The target was an EscE/YscE/SsaE family type III secretion system needle protein co-chaperone from *Endozoicomonas*, and the binder was a 71-residue minibinder.

Target sequence: MKDQNTDNEKIHLSDLEDRLILDTQGELREEVLKELVEEAFRLKTARDKGLSPDEFETNDRMITALMAAAEVVDKTWNTHHKKH

Starting binder sequence: DEFKELFKKLKEIEAEKREKLKKASPEQKRAFRKAKEGLELFEEHPPKNEQQERIAILVIEAMFILLKSLD

A model of the two together, with the target as the first chain:
Amino acid sequence: MKDQNTDNEKIHLSDLEDRLILDTQGELREEVLKELVEEAFRLKTARDKGLSPDEFETNDRMITALMAAAEVVDKTWNTHHKKH
Amino acid sequence: DEFKELFKKLKEIEAEKREKLKKASPEQKRAFRKAKEGLELFEEHPPKNEQQERIAILVIEAMFILLKSLD
């Protein structure tokens, strides 16, 4: 019995994926993307107010992380629901 | 708190899937690295309100999905 999905690998990874799989209408996808993108936009707006060099770099790293998460959520939803 | 527990779990899963992560696409490796770097900021500067905590958890959960997709 070869088994790549042993109990060692079955860790509670995320309820989000299960919810995205059930999200046939894309409402959850839109809600999650909105939260991530709006936070990224808020951080970009804060940069316009003038940040110290350390705050600027910290802010930029967070924006980058938010966009990476948004891309994963969007790709995951498309993988499960998109026919194209 | 909740963020620290989840981020610790994310790092544990990363270690378990290190070999698969090495073979992941450049885009996946970069996305995980970028997300992890942002989450490390919350270790120094814990989320100060419910919105920041929710955002941090969403990023972690997206990375759980990414790591699971490597299987």

Every structure, contact and outcome below is a prediction model's reading of the interface; none was measured at the bench.

The first variant, built on the starting design, carried the substitutions K9I in helix 1 and F64L in helix 3. It was predicted to leave binding essentially unchanged, and the starting design remained the running best. Binder K9 had made only a marginal approach to target L13, and I9 made no lasting contact. Binder F64 had rested against target L13 and S14, whereas the shorter, non-aromatic L64 reached neither; binder I13 also lost its contact with target L13. The absence of any penalty suggests that these contacts around target L13 contributed little to the predicted binding.

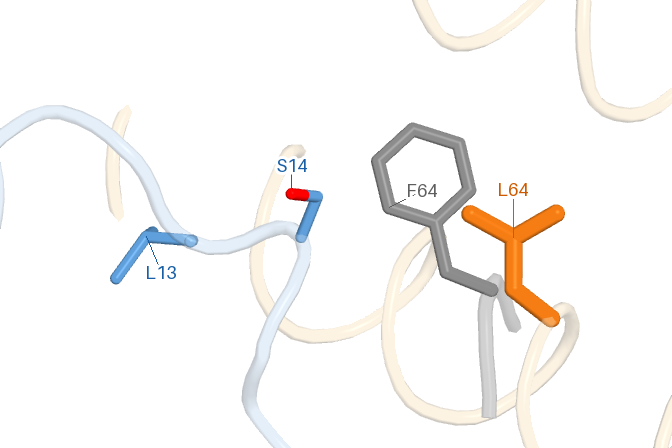
Close-up of F64→L on the binder, with the old side chain in gray, the new one in orange and target residues L13 and S14 in blue. Each close-up shows one of several predicted models, with close polar atoms joined by dashes; the text follows the consensus of the predictions, so the two can differ.

Next, the substitutions G38W in helix 2 and D71N at the C-terminal end were made together on the starting design. The pair was predicted to impair binding and was not kept. Binder G38 had sat close to target R61, M62 and A65 with almost no contact of its own. W38 covered M62, A65 and L66, but three neighbors lost ground: L41 came away from target T58, F42 from M62, and M63 from V72. Residue 71 touched nothing on the target before or after. The likely reason is size, the large indole having gained its own contacts at the expense of those around it.

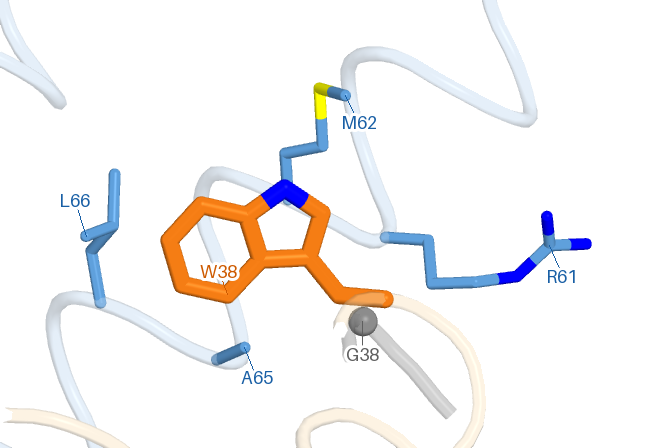
Close-up of binder G38→W, with target residues R61, M62, A65 and L66.

The substitutions A31L and L41A, both in helix 2, were then introduced into the starting design. Together they were predicted to improve binding, and this variant became the running best. Binder A31 had only grazed target A68; L31 lay against A68, E71 and V72. At position 41 the change ran the other way, with the smaller alanine keeping its contacts with target R61 and M62 but giving up T58. Around target R61, binder E40 and E44 formed salt bridges and the backbone of E37 made a hydrogen bond. A plausible reading is that added nonpolar contact at 31 and new charge pairing at R61 both helped, though the two substitutions were never separated.

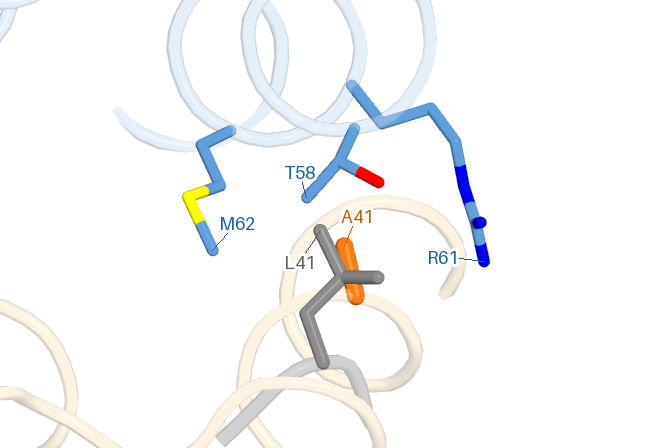
Close-up of binder L41→A, with target residues T58, R61 and M62.

On this new background, the substitutions I55N and F64W were tried, both in helix 3. The variant was computed to be neither favorable nor unfavorable, and the running best stood. Binder I55 had packed against target E35, E39 and L66. N55 kept only E39, to which it also formed a hydrogen bond, while W64 lost the contact that F64 had made with target L13. Elsewhere, binder Q52 gained a contact with E39 and V59 one with A65, and M63 lost V72. Perhaps the polar asparagine offset the lost nonpolar contact by bonding to a charged partner.

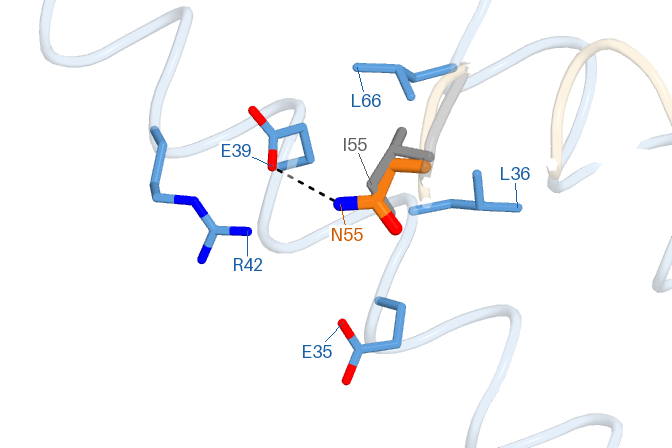
Close-up of binder I55→N, with target residues E35, L36, E39, R42 and L66.

L6I and I13H, two substitutions in helix 1, followed on the same running best. They were predicted to make no real difference, and were not carried forward. Residue 6 had no lasting contact with the target as leucine or as isoleucine. Binder I13 had only brushed target L13, and H13 did not hold even that. Binder I55, far along the chain in helix 3, lost its contacts with target E35 and L66. The flat result is consistent with a helix 1 that had little direct part in the interface.

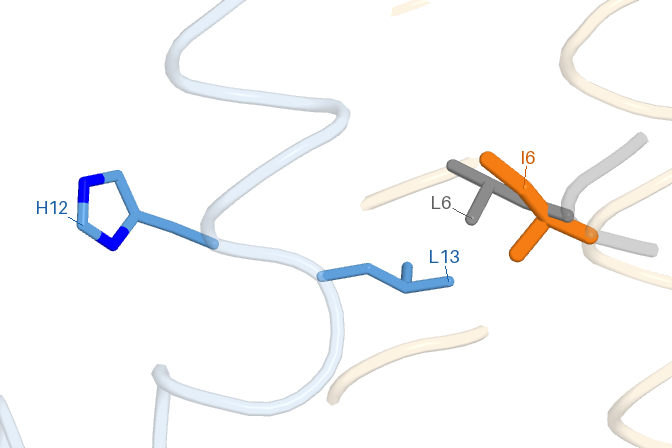
Close-up of binder L6→I, with target residues H12 and L13.

The running best then received the substitutions Q52S and I55R in helix 3. This variant was predicted to improve binding and became the new running best. S52 kept the hydrogen bond to target E39 that Q52 had made. Isoleucine at 55 had been a nonpolar side chain set among acidic residues; R55 formed salt bridges with target E35, E38 and E39, and its side chain also hydrogen-bonded to the backbone of E35. Binder F42, L58 and V59 gained contacts with L66, E35 and A65 respectively, while E37 and E40 lost theirs with R61. Opposite charge at position 55 is the likeliest reason for the gain, although this variant alone could not exclude a part for S52.

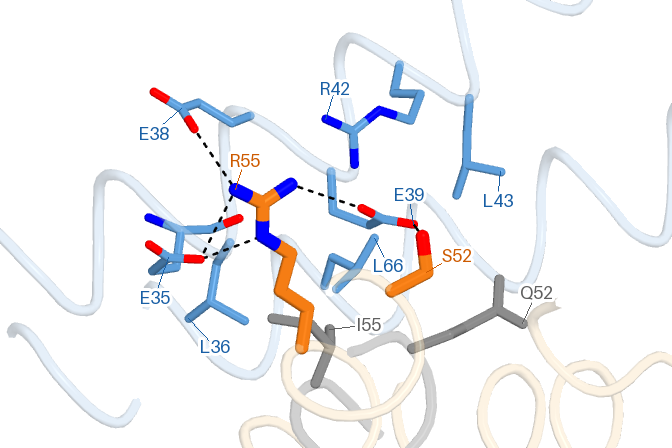
Close-up of binder I55→R and Q52→S, with target residues E35, L36, E38, E39, R42, L43 and L66.

The next pair of substitutions was H45L, in the loop after helix 2, and A56M, in helix 3. Binding was predicted to be about as good as before, so the running best did not change. Binder H45 had lain against target T58; L45 touched T58 and M62. M56 reached M62 and L66, where A56 had reached nothing. In exchange, binder A41 moved from M62 to T58, F42 lost L66, and L66 of the binder lost V72. The new nonpolar contacts appear to have replaced old ones rather than added to them.

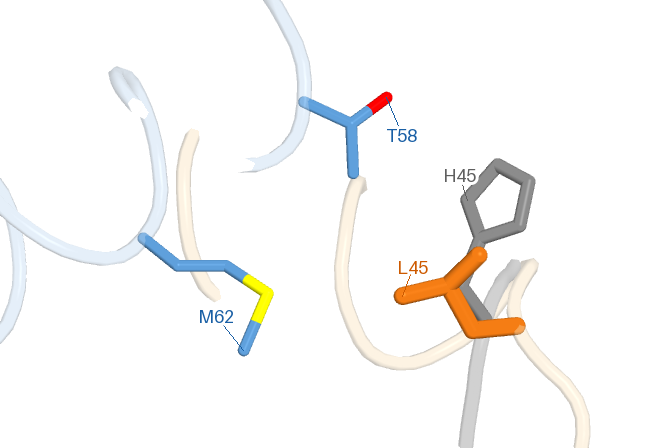
Close-up of binder H45→L, with target residues T58 and M62.

K34E in helix 2 and K68R near the end of helix 3 were the next substitutions. The variant was predicted to impair binding and was dropped. Residue 34 stayed against target T64 despite the reversal of its charge. R68 kept the salt bridge that K68 had made with target E17 and added one with D15. Binder A41 lost M62, F42 lost L66 and H45 lost T58, but the first two of these contacts had also disappeared in the H45L and A56M variant without a predicted cost. The contacts therefore do not explain the decline well.

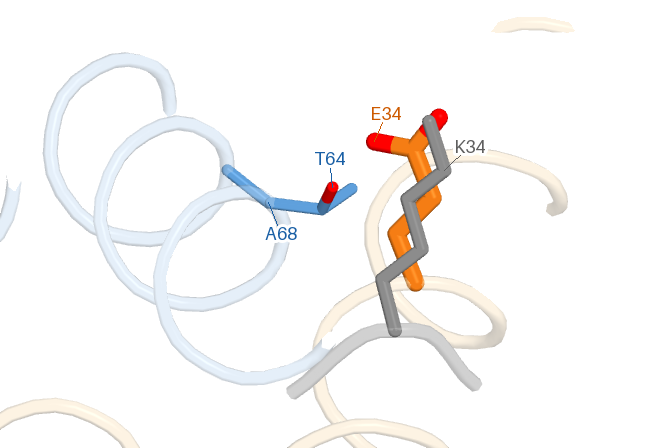
Close-up of binder K34→E, with target residues T64 and A68.

Helix 1 was revisited with the substitutions L6A and K9V. They were computed to be neutral, and the running best was retained. Neither A6 nor V9 held any contact with the target; the only thing given up was the faint approach of binder K9 to target L13. With so little contact to lose, no change is unsurprising.

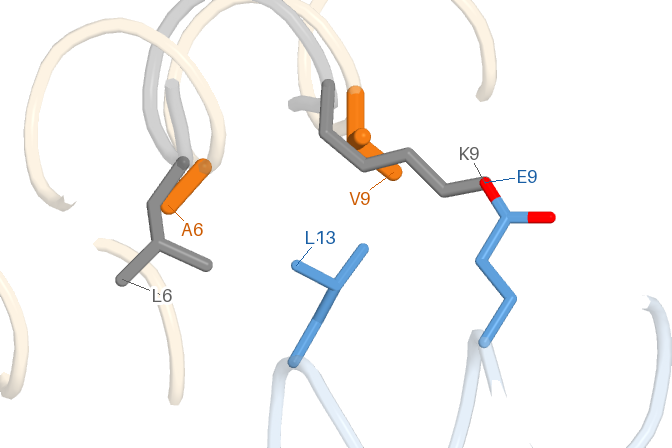
Close-up of binder L6→A and K9→V, with target residues E9 and L13.

The substitutions E27D in helix 2 and K68S in helix 3 were then combined. Predicted binding held steady, and neither was adopted. D27 preserved the arrangement of E27, a salt bridge with target K75 beside an unhelpful like charge on E71. S68, having no charge, could not maintain the salt bridge to target E17 and made only slight contact with L13 and E17. Binder L31 gained a contact with V72, while R30 came near K75, which carries the same charge. The salt bridge at 68 was evidently dispensable in the model, at least in this combination.

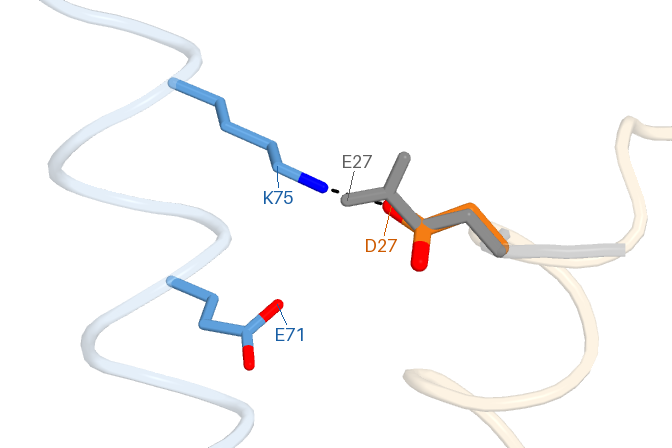
Close-up of binder E27→D, with target residues E71 and K75.

In the following variant the substitution S52Q restored the starting residue at position 52, and D71N was made alongside it. It was predicted to bind about equally well, and the running best kept S52. Q52 lay against target R42 instead of hydrogen-bonding to E39, and residue 71 again had no target contact. Because glutamine at 52 cost nothing while R55 was present, the earlier gain probably owed more to I55R than to Q52S. D71N also passed without penalty here, which turns suspicion toward G38W in the earlier variant that contained both.

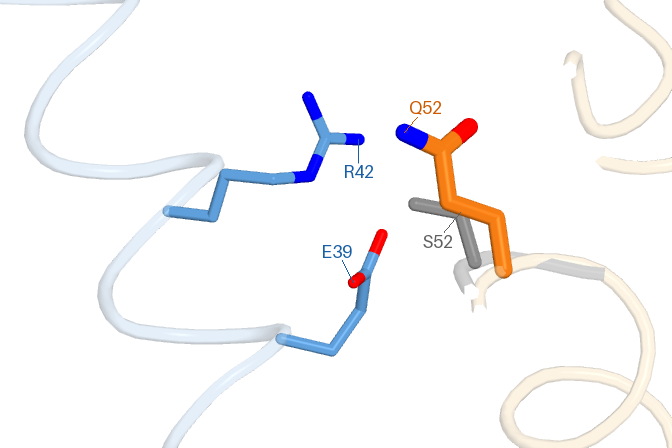
Close-up of binder S52→Q, with target residues E39 and R42.

R55K and M63Y, both substitutions in helix 3, were tested together. The variant was predicted to impair binding severely and was discarded. K55 still lay against target E35 and E39, but the three salt bridges and the hydrogen bond to the backbone of E35 were gone. Y63 lost the contact that M63 had made with target V72. Lysine shares arginine's positive charge, so charge alone was apparently not enough at 55. How much of the damage came from the bulkier, more polar tyrosine is unresolved.

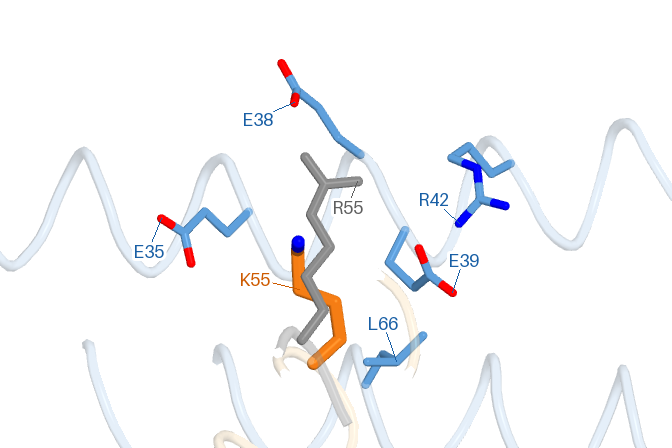
Close-up of binder R55→K, with target residues E35, E38, E39, R42 and L66.

The substitutions L39F in helix 2 and R55E in helix 3 came next. They were predicted to impair binding by a wide margin, and the running best was unchanged. Residue 39 made only slight contact with target A65 in either form. At 55 the chemistry was reversed: E55 remained against target E35 and E39, now as a third negative charge beside two others. Binder S52 lost its hydrogen bond to E39, F42 its contact with L66, and V59 its contact with A69. Repulsion between like charges is the most likely cause.

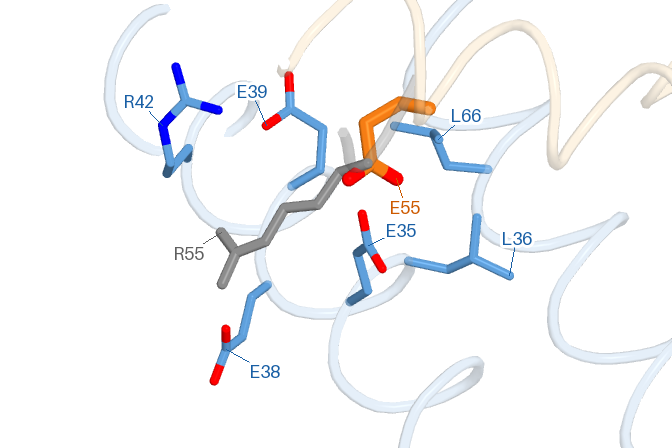
Close-up of binder R55→E, with target residues E35, L36, E38, E39, R42 and L66.

A further variant carried the substitutions K34A in helix 2 and Q51M in helix 3. It was predicted to impair binding and did not replace the running best. The short A34 gave up the contact of K34 with target T64, keeping only faint touches on R61, T64, A65 and A68. Residue 51 did not reach the target in either form. Binder R55 also lost its hydrogen bond to the backbone of E35. The shorter side chain at 34 may account for part of the decline, and this was the second unfavorable result to include a replacement of K34.

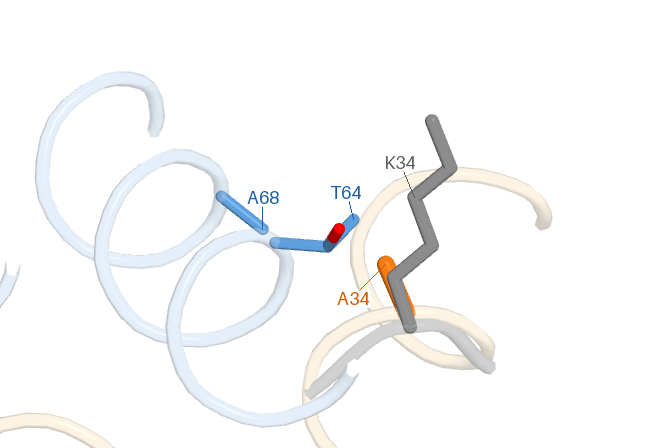
Close-up of binder K34→A, with target residues T64 and A68.

The substitutions A35M in helix 2 and D71Y at the C-terminus were then made. The variant was computed to be unfavorable and was set aside. Binder A35 had merely skimmed target A65 and A68, whereas M35 settled on A68, A69 and V72. Binder K34 gained A68 and F64 gained S14, but M63 and L66 both lost V72. Y71 stayed clear of the target. As with tryptophan at 38, a larger side chain seems to have displaced neighboring contacts.

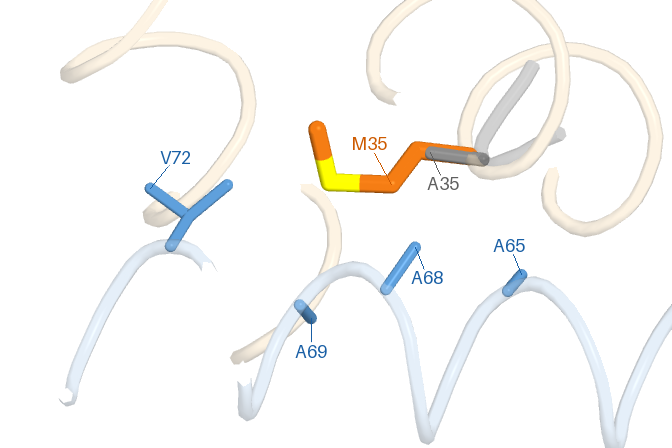
Close-up of binder A35→M, with target residues A65, A68, A69 and V72.

R30E in helix 2 was paired with the substitution R55K in helix 3. This too was predicted to impair binding, and the running best remained in place. Binder R30 had formed a salt bridge with target E71; E30, with the opposite charge, made no lasting contact. K55 again kept its place against E35 and E39 without the salt bridges. Two losses of charge pairing with acidic target residues probably explain the result, but their shares cannot be divided.

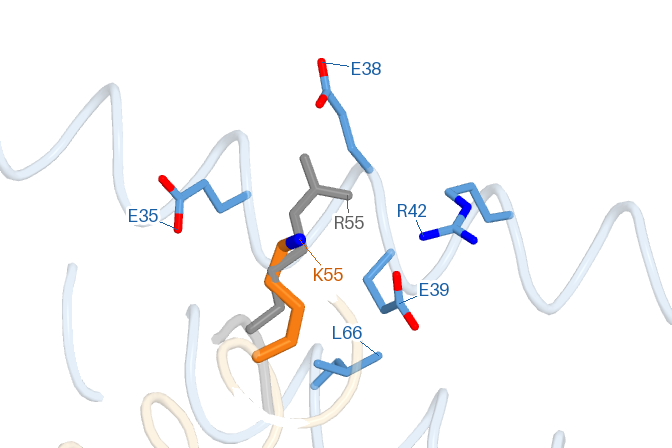
Close-up of binder R55→K, with target residues E35, E38, E39, R42 and L66.

R55E returned, this time with the substitution F64I, also in helix 3. The variant was predicted to impair binding, though less drastically than when R55E accompanied L39F. E55 again placed a negative charge close to target E35, and I64 lost the contact of F64 with target L13. Since leucine and tryptophan at 64 had each lost that contact without a predicted cost, the charge reversal at 55 is the more probable cause. The running best stayed as it was.

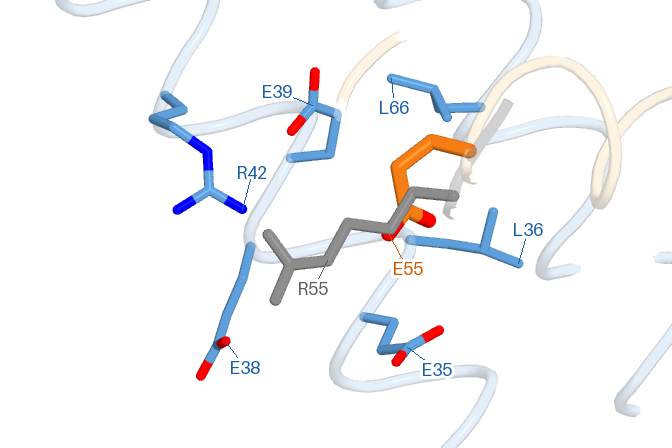
Close-up of binder R55→E, with target residues E35, L36, E38, E39, R42 and L66.

Another variant combined the substitutions G38N in helix 2 and L58D in helix 3. It was predicted to impair binding greatly and was rejected. N38 appeared well accommodated, with a side-chain hydrogen bond to the backbone of target R61 and contacts with R61 and T64. Binder L58, however, had packed against target V32, E35 and L36, and D58 replaced that nonpolar contact with a negative charge near E35. Binder R55 also lost its hydrogen bond to the backbone of E35. The aspartate is the likelier source of the harm, although G38N was not tested apart from it.

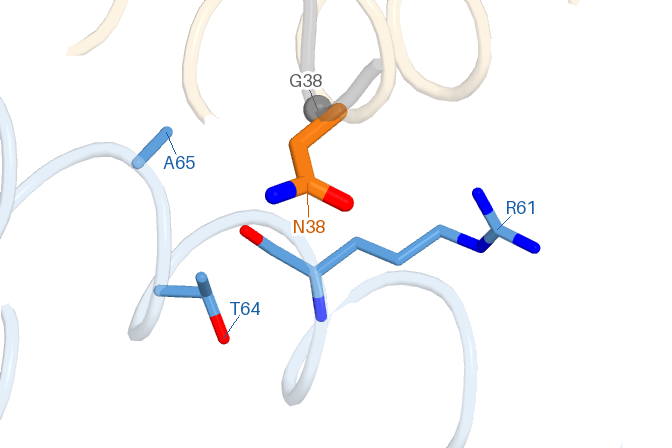
Close-up of binder G38→N, with the old binder laid onto the new pose and target residues R61, T64 and A65.

The overall best was therefore the variant that introduced Q52S and I55R on top of A31L and L41A. It was predicted to bind better than the starting design, with a confidently modeled interface.

Final binder sequence: DEFKELFKKLKEIEAEKREKLKKASPEQKRLFRKAKEGLEAFEEHPPKNEQSERRAILVIEAMFILLKSLD

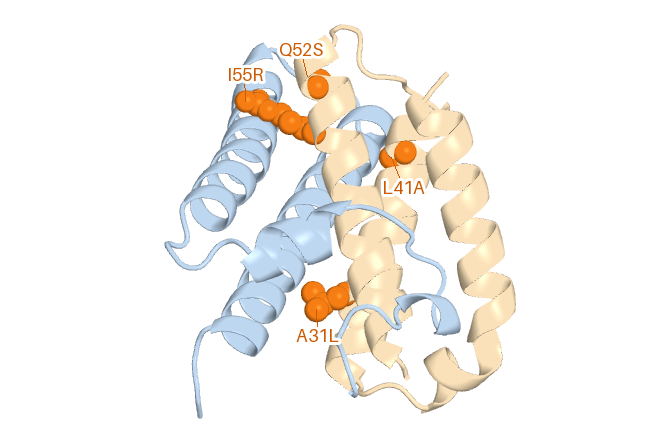
The whole final complex, with the target in pale blue, the binder in pale orange and the side chains that differ from the start as orange spheres.

Taken together, the predictions favor a binder that answers this target's acidic patch with arginine and covers its nonpolar surface without crowding. Binder position 55, facing target E35, E38 and E39, carried the clearest lesson: arginine was favored, glutamate was unfavorable in both variants that held it, and lysine was not an adequate stand-in in either of its two, though other substitutions were always present. Arginine at 30, paired with target E71, is worth keeping on similar but thinner evidence. Position 58 calls for a nonpolar side chain against V32 and L36, and an acidic one there is best avoided. Lysine at 34 also seems worth keeping, since both variants that replaced it fared worse, for reasons the contacts leave unclear.

In helix 2, leucine at 31 and alanine at 41 were favored as a pair. Large side chains at 35 and 38 are better avoided, even when they gain contacts of their own. By contrast, positions 6, 9, 13, 27, 45, 52, 56, 64 and 68 tolerated the changes that appeared in neutral variants, and offer room for other design needs. A new contact was no guarantee of a better prediction; what mattered more was whether its chemistry matched the target and whether neighboring contacts survived.